# Reshaping a minibinder for an abortive phage infection protein

The starting design is an 86-residue helical minibinder that rests its second and third helices against an abortive phage infection protein from Bacillales.

Target sequence, possibly a single domain: MNKEEAYELLEQLKNGQVDEVIVSKDDFDLFRSVLTEREDFKHFRGIAGHYGKTVYQYLDEPRS

Starting binder: SPELEAILAELKAAGASEDQEDQLSVAFDLLEFAGLKDDTDGVKETVVQIFRVFKKVAGDKKARKLIKRVLKAFGLEKYAPVIDNQ

Computed backbone of the complex, before any changes:
Amino acid sequence: MNKEEAYELLEQLKNGQVDEVIVSKDDFDLFRSVLTEREDFKHFRGIAGHYGKTVYQYLDEPRS
Amino acid sequence: SPELEAILAELKAAGASEDQEDQLSVAFDLLEFAGLKDDTDGVKETVVQIFRVFKKVAGDKKARKLIKRVLKAFGLEKYAPVIDNQ
């Protein structure tokens, strides 16, 4: 995964095109780096999944 | 982090599967991020997830000790009460 692909996945979550994005163990650091640069980063929920995967969701209300 | 590596080694010795170790590694990273960004809901949610894995592997008493070590490692000790009702 590259930064442009990570940005597109985050946009797809935001606009409701996908409900979840599953990020592999190897892509986690890059995906997080793109997410953290966003102004709306508190809308994204990250949950530790199985086999080193992380599940991301977009929340209509930002996290506190 | 040497402290988090020590905690993972203790859980491996207690019988944690490779999947549980991998899940904890991701959860530790998510916890660090949530703490650095003042994401209170993210910290609380991730602390609970970590605690539940610790409890499943090592039992309630040890899990309560381990979670406090994790929180101390990230400077998040104020979140210790989150697991009181778990």

Helix 2 runs from Asp19, beside target His50 and Tyr51, through Leu30, which lies against the target's strands, to Lys37, on target Phe41. The following loop and helix 3 bring acidic residues near target Arg45 and Arg63.

All structures here are computer models, and the binding outcomes are predicted from them rather than measured. Each round alters the running best, initially the starting design, and its changes are discarded unless stated otherwise. Residues belong to the binder unless marked as the target's.

## Round 1

Is the predicted effect of glutamine 49 to arginine on affinity enhancing, neutral or detrimental?

Result: Strongly detrimental. Gln49, in helix 3, hydrogen-bonds to the backbone of target Ala48. With arginine, the model finds no reliable placement for the binder. A long, positive side chain may fit poorly so near target Arg45.

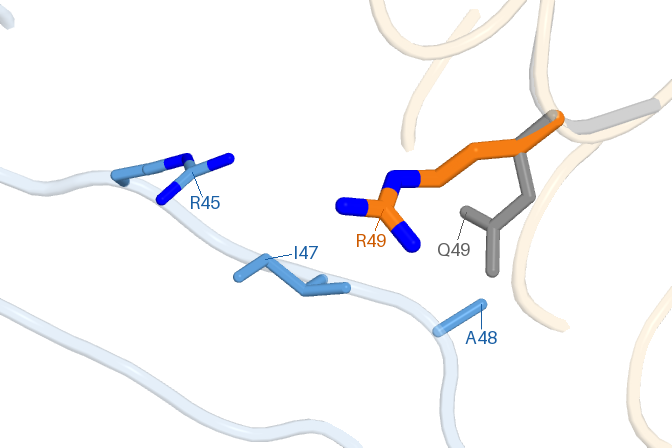
Glutamine 49 to arginine, with the old side chain in gray, the new one in orange, and target Arg45, Ile47 and Ala48 in blue. Dashes in these pictures mark polar contacts in a single prediction; the text counts only contacts that most of the models share.

## Round 2

If we change leucine 30 to methionine, does predicted binding go down?

Result: Yes, it drops sharply. Leu30 nestles among target Phe28, Gly46, Ile47, Ala48 and Thr54. Methionine keeps most of these neighbors, but both it and Val26 lose target Thr54. Since both side chains are hydrophobic, leucine's branched shape probably matters.

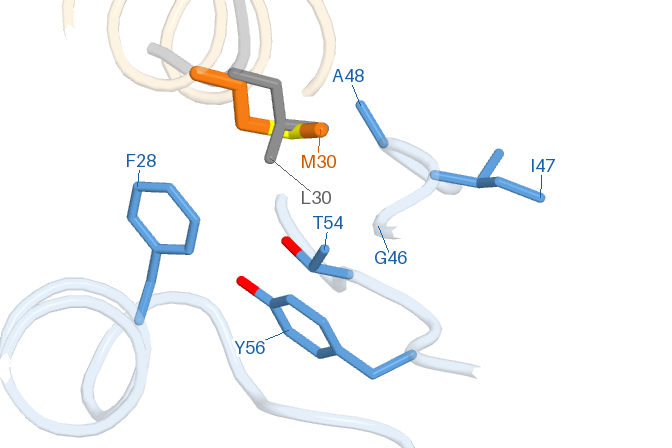
Leucine 30 to methionine, with target Phe28, Gly46, Ile47, Ala48 and Thr54.

## Round 3

A variant combines aspartate 22 to tyrosine, lysine 37 to isoleucine, aspartate 38 to alanine and glutamine 49 to isoleucine. Is it a gain, a loss or neutral for predicted binding?

Result: Neutral. Tyr22 trades a salt bridge with target Lys25 for packing against it, and Ile37 touches target Phe41 and Lys42. Positions 38 and 49 give up their hydrogen bonds. New packing may offset these losses, and the bond from Gln49 appears dispensable in this setting.

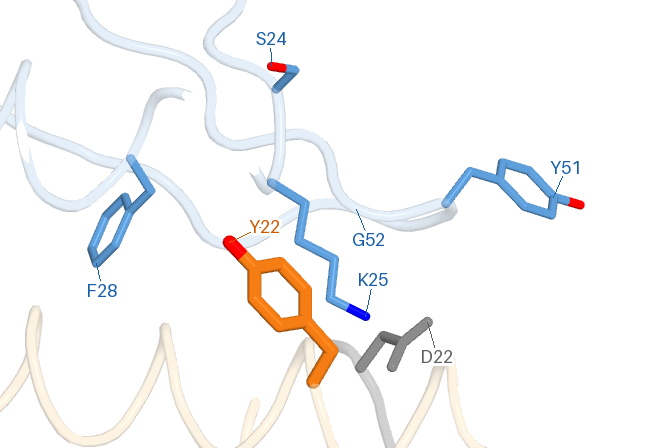
Aspartate 22 to tyrosine, with target Lys25, Tyr51 and Gly52.

## Round 4

Classify the predicted effect of aspartate 22 to serine, alanine 27 to leucine, aspartate 39 to tryptophan and glutamine 49 to valine: enhancing, neutral or detrimental?

Result: Detrimental, by a wide margin. The replaced side chains supplied salt bridges to target Lys25 and Arg63 and a hydrogen bond to target Ala48. No convincing complex emerges, and the blame cannot be assigned to one change.

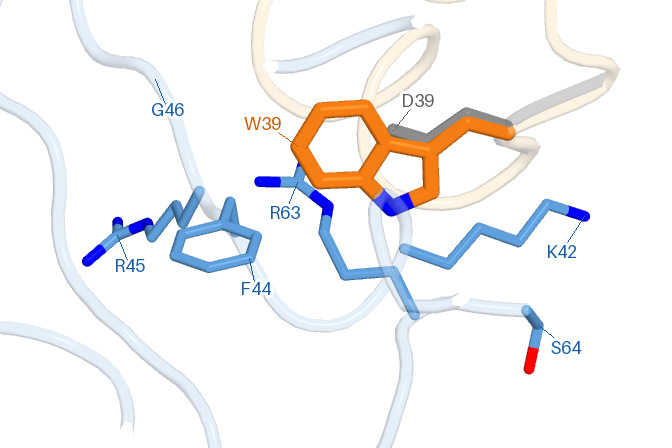
Aspartate 39 to tryptophan, overlaid on the earlier design's pose, with target Lys42, Phe44 and Arg63.

## Round 5

If we introduce aspartate 29 to histidine, phenylalanine 33 to leucine, lysine 37 to isoleucine and glutamine 49 to isoleucine, does modelled binding go down?

Result: Yes, it drops. His29 stays on target Phe28 and Leu33 on target Thr36, but both positions lose target Arg32. The two isoleucines were tolerated in round 3, which casts suspicion on positions 29 and 33 without isolating either.

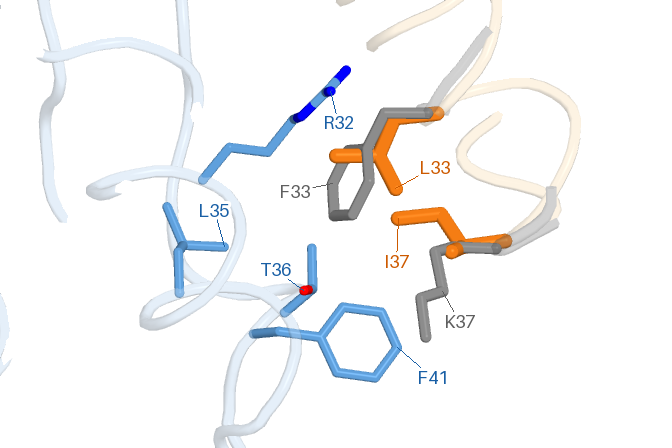
Phenylalanine 33 to leucine and lysine 37 to isoleucine, with target Arg32, Thr36 and Phe41.

## Round 6

Take alanine 27 to methionine, lysine 37 to arginine, aspartate 38 to glutamate and aspartate 41 to serine together. Is the prediction a gain, a loss or neutral?

Result: A large loss. Asp41 packs and hydrogen-bonds against target Arg63 and Ser64, which serine only grazes. Met27 reaches target Ala48, but Gln23 and Gln49 lose their hydrogen bonds to that residue's backbone, perhaps through crowding. Either disturbance could contribute.

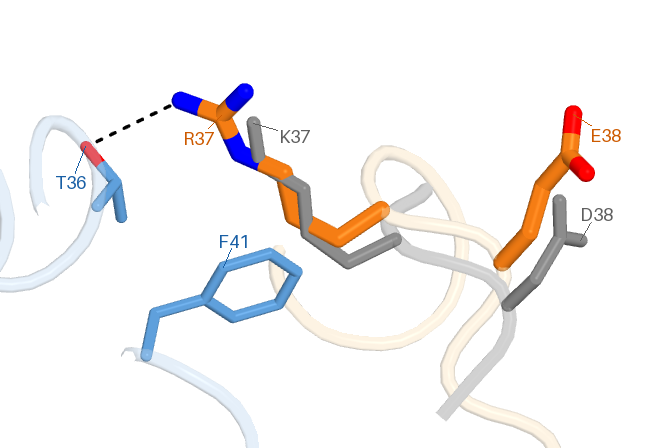
Lysine 37 to arginine and aspartate 38 to glutamate, with target Thr36 and Phe41.

## Round 7

Is glycine 42 to glutamine enhancing, neutral or detrimental for computed affinity?

Result: Strongly enhancing. Gly42, in helix 3, has no side chain and hardly reaches target Arg63. Glutamine hydrogen-bonds to that arginine, and also lies against target Gly46 and bonds to its backbone. An amide can both donate and accept hydrogen bonds, which likely lets it link these sites across previously unused space. This variant becomes the running best.

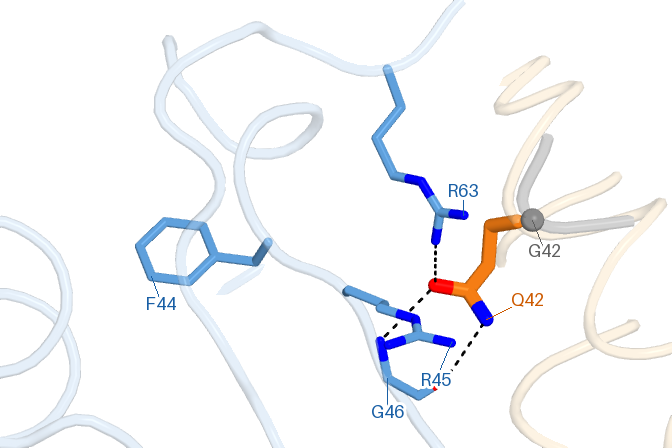
Glycine 42 to glutamine, with target Phe44, Arg45, Gly46 and Arg63.

## Round 8

If we now change lysine 37 to aspartate, is binding expected to fall?

Result: Yes, steeply. Lysine lies against target Phe41, presumably using its hydrocarbon stem. Aspartate forms a salt bridge with target Arg32 instead, while Asp41 loses part of its hold on target Ser64. The new charge pair seems a poor substitute for covering the aromatic ring.

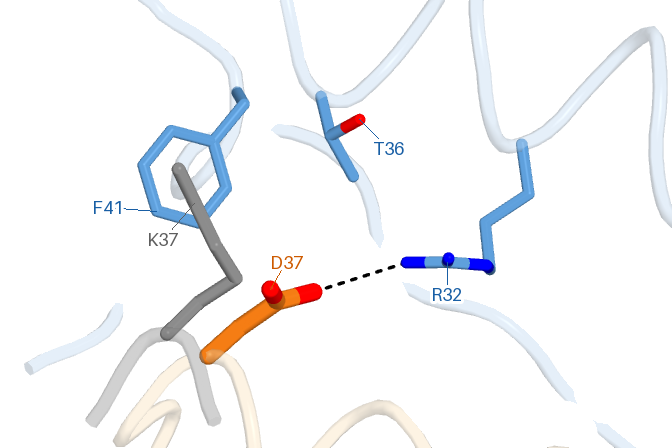
Lysine 37 to aspartate, with target Arg32, Thr36 and Phe41.

## Round 9

How should glutamate 21 to leucine be labelled for predicted binding: gain, loss or neutral?

Result: Neutral. Although position 21 is in helix 2, neither side chain makes lasting contact with the target, which probably explains why swapping a charge for a hydrophobic group matters so little.

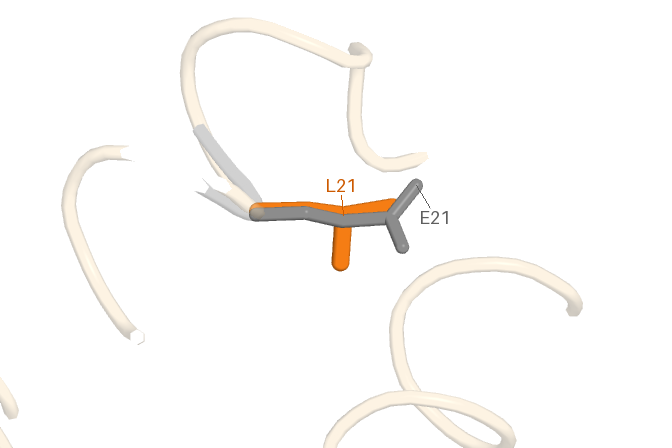
Glutamate 21 to leucine, with no target residue near enough to draw.

## Round 10

Classify the predicted effect of aspartate 19 to methionine, aspartate 29 to isoleucine, glutamine 42 to tyrosine and glutamate 45 to arginine: enhancing, neutral or detrimental?

Result: Severely detrimental. The binder has no dependable docked position. The changes remove the side chains that bonded to target His50 and Gly46, and put a positive charge where Glu45 paired with target Arg45 and Arg63. Repulsion is plausible, though not separately tested.

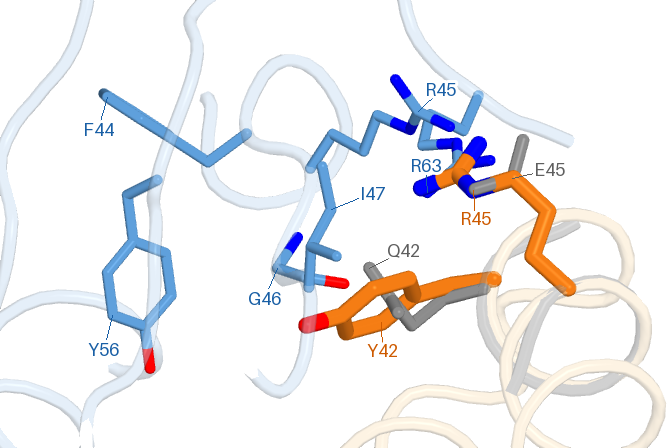
Glutamine 42 to tyrosine and glutamate 45 to arginine, overlaid on the earlier design's pose, with target Arg45, Gly46 and Arg63.

## Round 11

With phenylalanine 33 to histidine, lysine 37 to aspartate, aspartate 38 to glycine and lysine 68 to glutamate, does computed binding go down?

Result: Yes, a long way. Asp37 again leaves target Phe41 for target Arg32, and round 8 suggests that this change could suffice. Gly38 also loses the backbone hydrogen bond to target Lys42. His33 still meets target Arg32, while position 68, in helix 4, stays out of the interface.

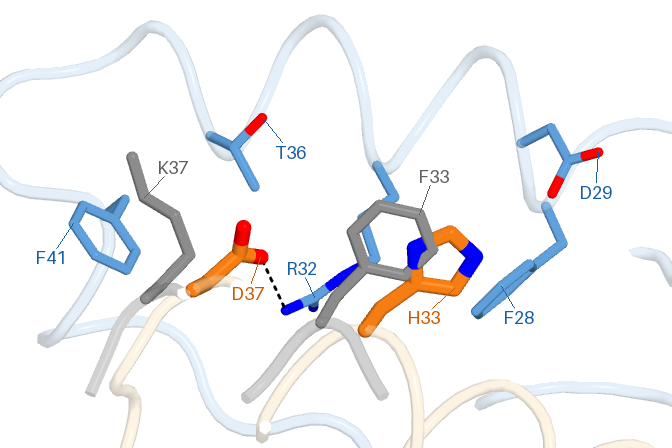
Phenylalanine 33 to histidine and lysine 37 to aspartate, with target Phe28, Arg32 and Phe41.

## Round 12

Is aspartate 29 to lysine a gain, a loss or neutral for modelled binding?

Result: Neutral. Lysine preserves the contact with target Phe28 and adds a salt bridge to the target's own Asp29. The pairing may only just repay the cost of shedding water and restraining a flexible side chain.

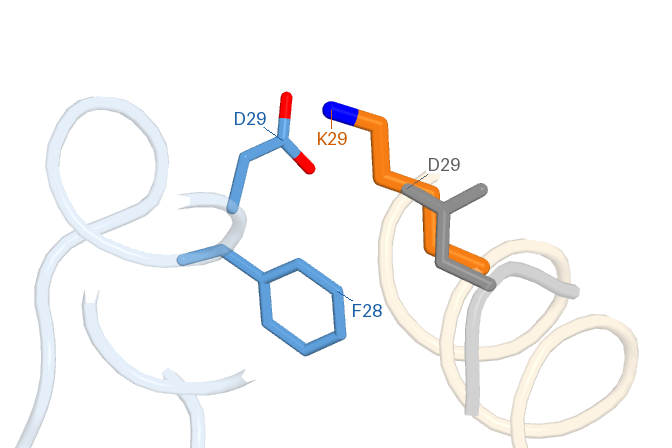
Aspartate 29 to lysine, with target Phe28 and Asp29.

## Round 13

Together, are aspartate 22 to asparagine, alanine 27 to lysine, phenylalanine 33 to tyrosine and aspartate 41 to tyrosine enhancing, neutral or detrimental for predicted affinity?

Result: Highly detrimental. The modelled arrangement is too uncertain to reveal new contacts. Tyrosine may be too bulky where Asp41 met target Arg63 and Ser64, or Lys27 may crowd target Ala48, but neither explanation is isolated.

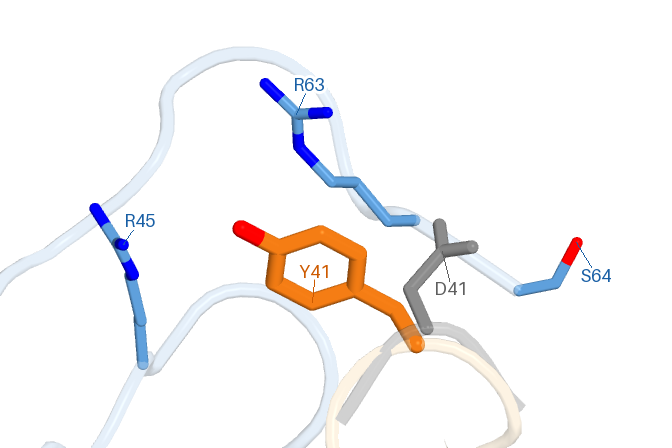
Aspartate 41 to tyrosine, with target Arg45, Arg63 and Ser64.

## Round 14

If we introduce isoleucine 7 to valine, leucine 31 to alanine, leucine 36 to glutamate and lysine 37 to methionine, does predicted binding go down?

Result: No, it goes up. Met37 keeps target Phe41 and adds target Thr36, and Asp39 now touches that same ring. The other changed positions have no persistent target contact. Long, uncharged methionine plausibly suits this patch, but its companions could help through the binder's fold. All four changes join Gln42 in the running best.

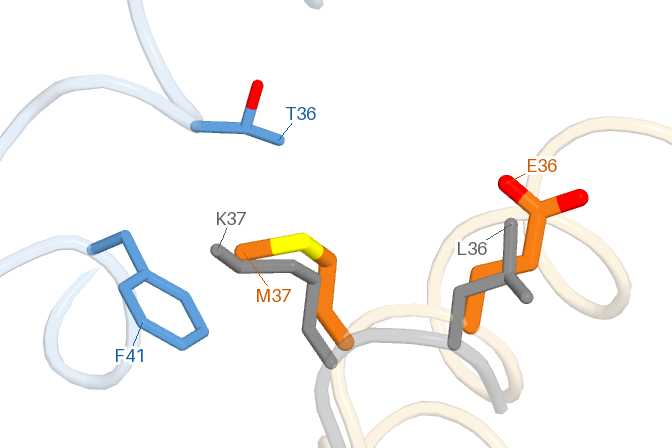
Lysine 37 to methionine and leucine 36 to glutamate, with target Thr36 and Phe41.

## Round 15

Which label fits aspartate 19 to tyrosine for computed binding: gain, loss or neutral?

Result: Loss, and a large one. Asp19 touches target His50 and Tyr51, hydrogen-bonding to the first and to the backbone of the second. Tyrosine retains only the histidine contacts. A compact carboxylate appears better shaped to engage both at once.

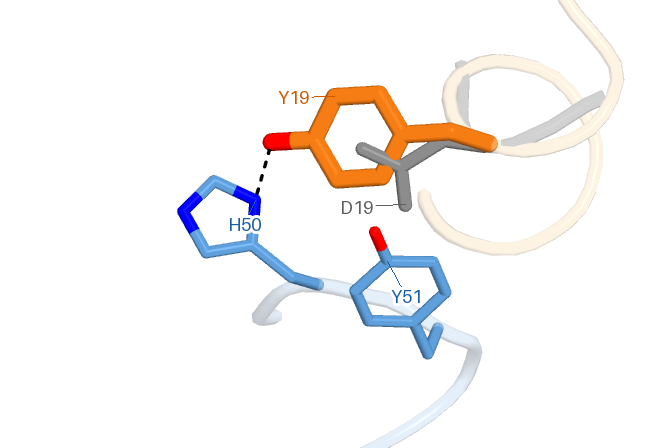
Aspartate 19 to tyrosine, with target His50 and Tyr51.

## Round 16

Classify the predicted effect of leucine 30 to histidine, methionine 37 to tyrosine, threonine 40 to serine and aspartate 41 to glutamate: enhancing, neutral or detrimental?

Result: Strongly detrimental. His30 gains a hydrogen bond to target Thr54 but loses target Ile47, and puts a polar ring in a largely nonpolar site. Glu41 loses target Ser64, and the Asp29 residues of binder and target come close, pairing like charges. Tyr37 and Ser40 keep their partners, so positions 30 and 41 are the likelier causes.

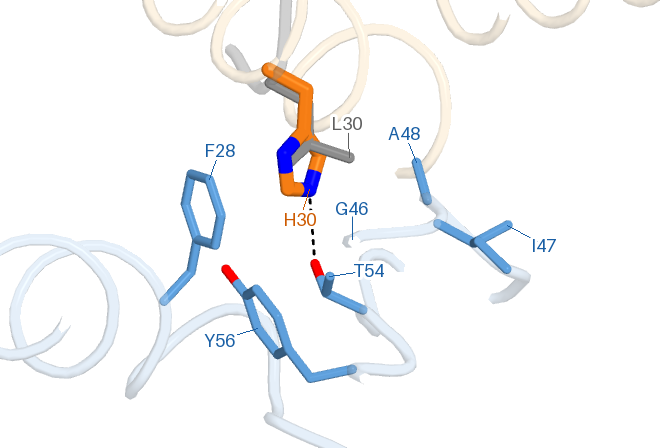
Leucine 30 to histidine, with target Phe28, Ile47, Thr54 and Tyr56.

## Round 17

With aspartate 22 to proline, alanine 27 to methionine, phenylalanine 33 to isoleucine and aspartate 41 to isoleucine, is binding expected to drop?

Result: Yes, sharply. Ile41 loses the hydrogen bonds to target Ser64, and Ile33 no longer reaches target Phe28. Proline forfeits the salt bridge to target Lys25 and may strain helix 2. Added packing, including Met27 against target Ala48, apparently cannot compensate.

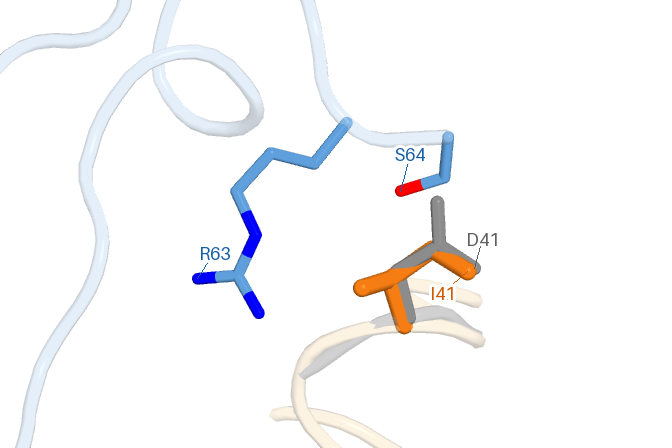
Aspartate 41 to isoleucine, with target Arg63 and Ser64.

## Round 18

Is aspartate 39 to tryptophan a gain, a loss or neutral for predicted binding?

Result: Neutral. This loop position extends its reach from target Phe41 to target Leu35, Lys42 and Phe44 as well. Meanwhile, Leu30 loses target Phe28, Ala48 and Thr54, so packing gained at the loop may be cancelled at the center.

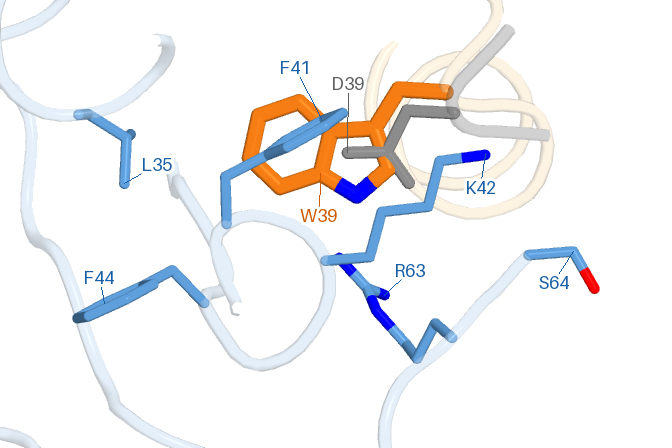
Aspartate 39 to tryptophan, with target Leu35, Phe41, Lys42 and Phe44.

## What the target asks of a binder

The best design overall comes from round 14 and is predicted to bind far better than the start. It carries isoleucine 7 to valine, leucine 31 to alanine, leucine 36 to glutamate, lysine 37 to methionine and glycine 42 to glutamine, and its interface is modelled with confidence.

Final binder: SPELEAVLAELKAAGASEDQEDQLSVAFDLAEFAGEMDDTDQVKETVVQIFRVFKKVAGDKKARKLIKRVLKAFGLEKYAPVIDNQ

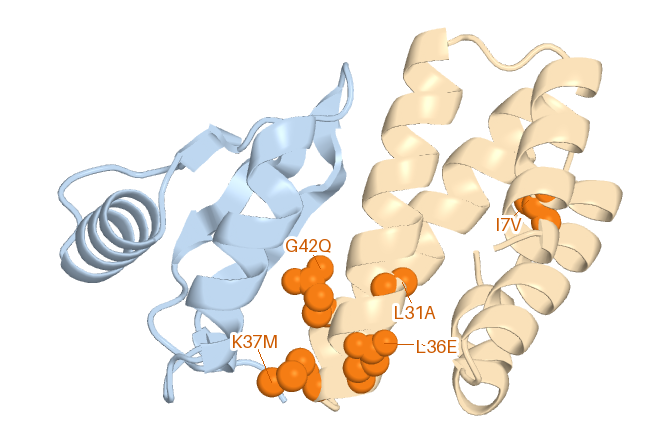
The final complex, with the target in pale blue, the binder in pale orange and side chains that differ from the start as orange spheres.

Along helix 2, the predictions favor well-fitted nonpolar side chains: Val26 and branched Leu30 against the target's strands, Phe33 against target Phe28 and Arg32, and an aliphatic residue such as Met37 over target Phe41.

Around this strip they favor precise polar contacts. Short Asp19 engages target His50 and Tyr51, Gln23 and Gln49 bond to the backbone of target Ala48, Asp41 holds target Ser64, and acidic Glu45 pairs with target Arg45 and Arg63. The clearest single gain is Gln42, whose amide links target Gly46 and Arg63.

The predictions disfavor tyrosine at 19, methionine at 30, aspartate at 37 and arginine at 49. Every variant replacing Asp41 also fares far worse, though always alongside other changes. An extra salt bridge or a larger ring brings no automatic benefit, so the favored approach is to fill unused space while preserving the contacts already in place.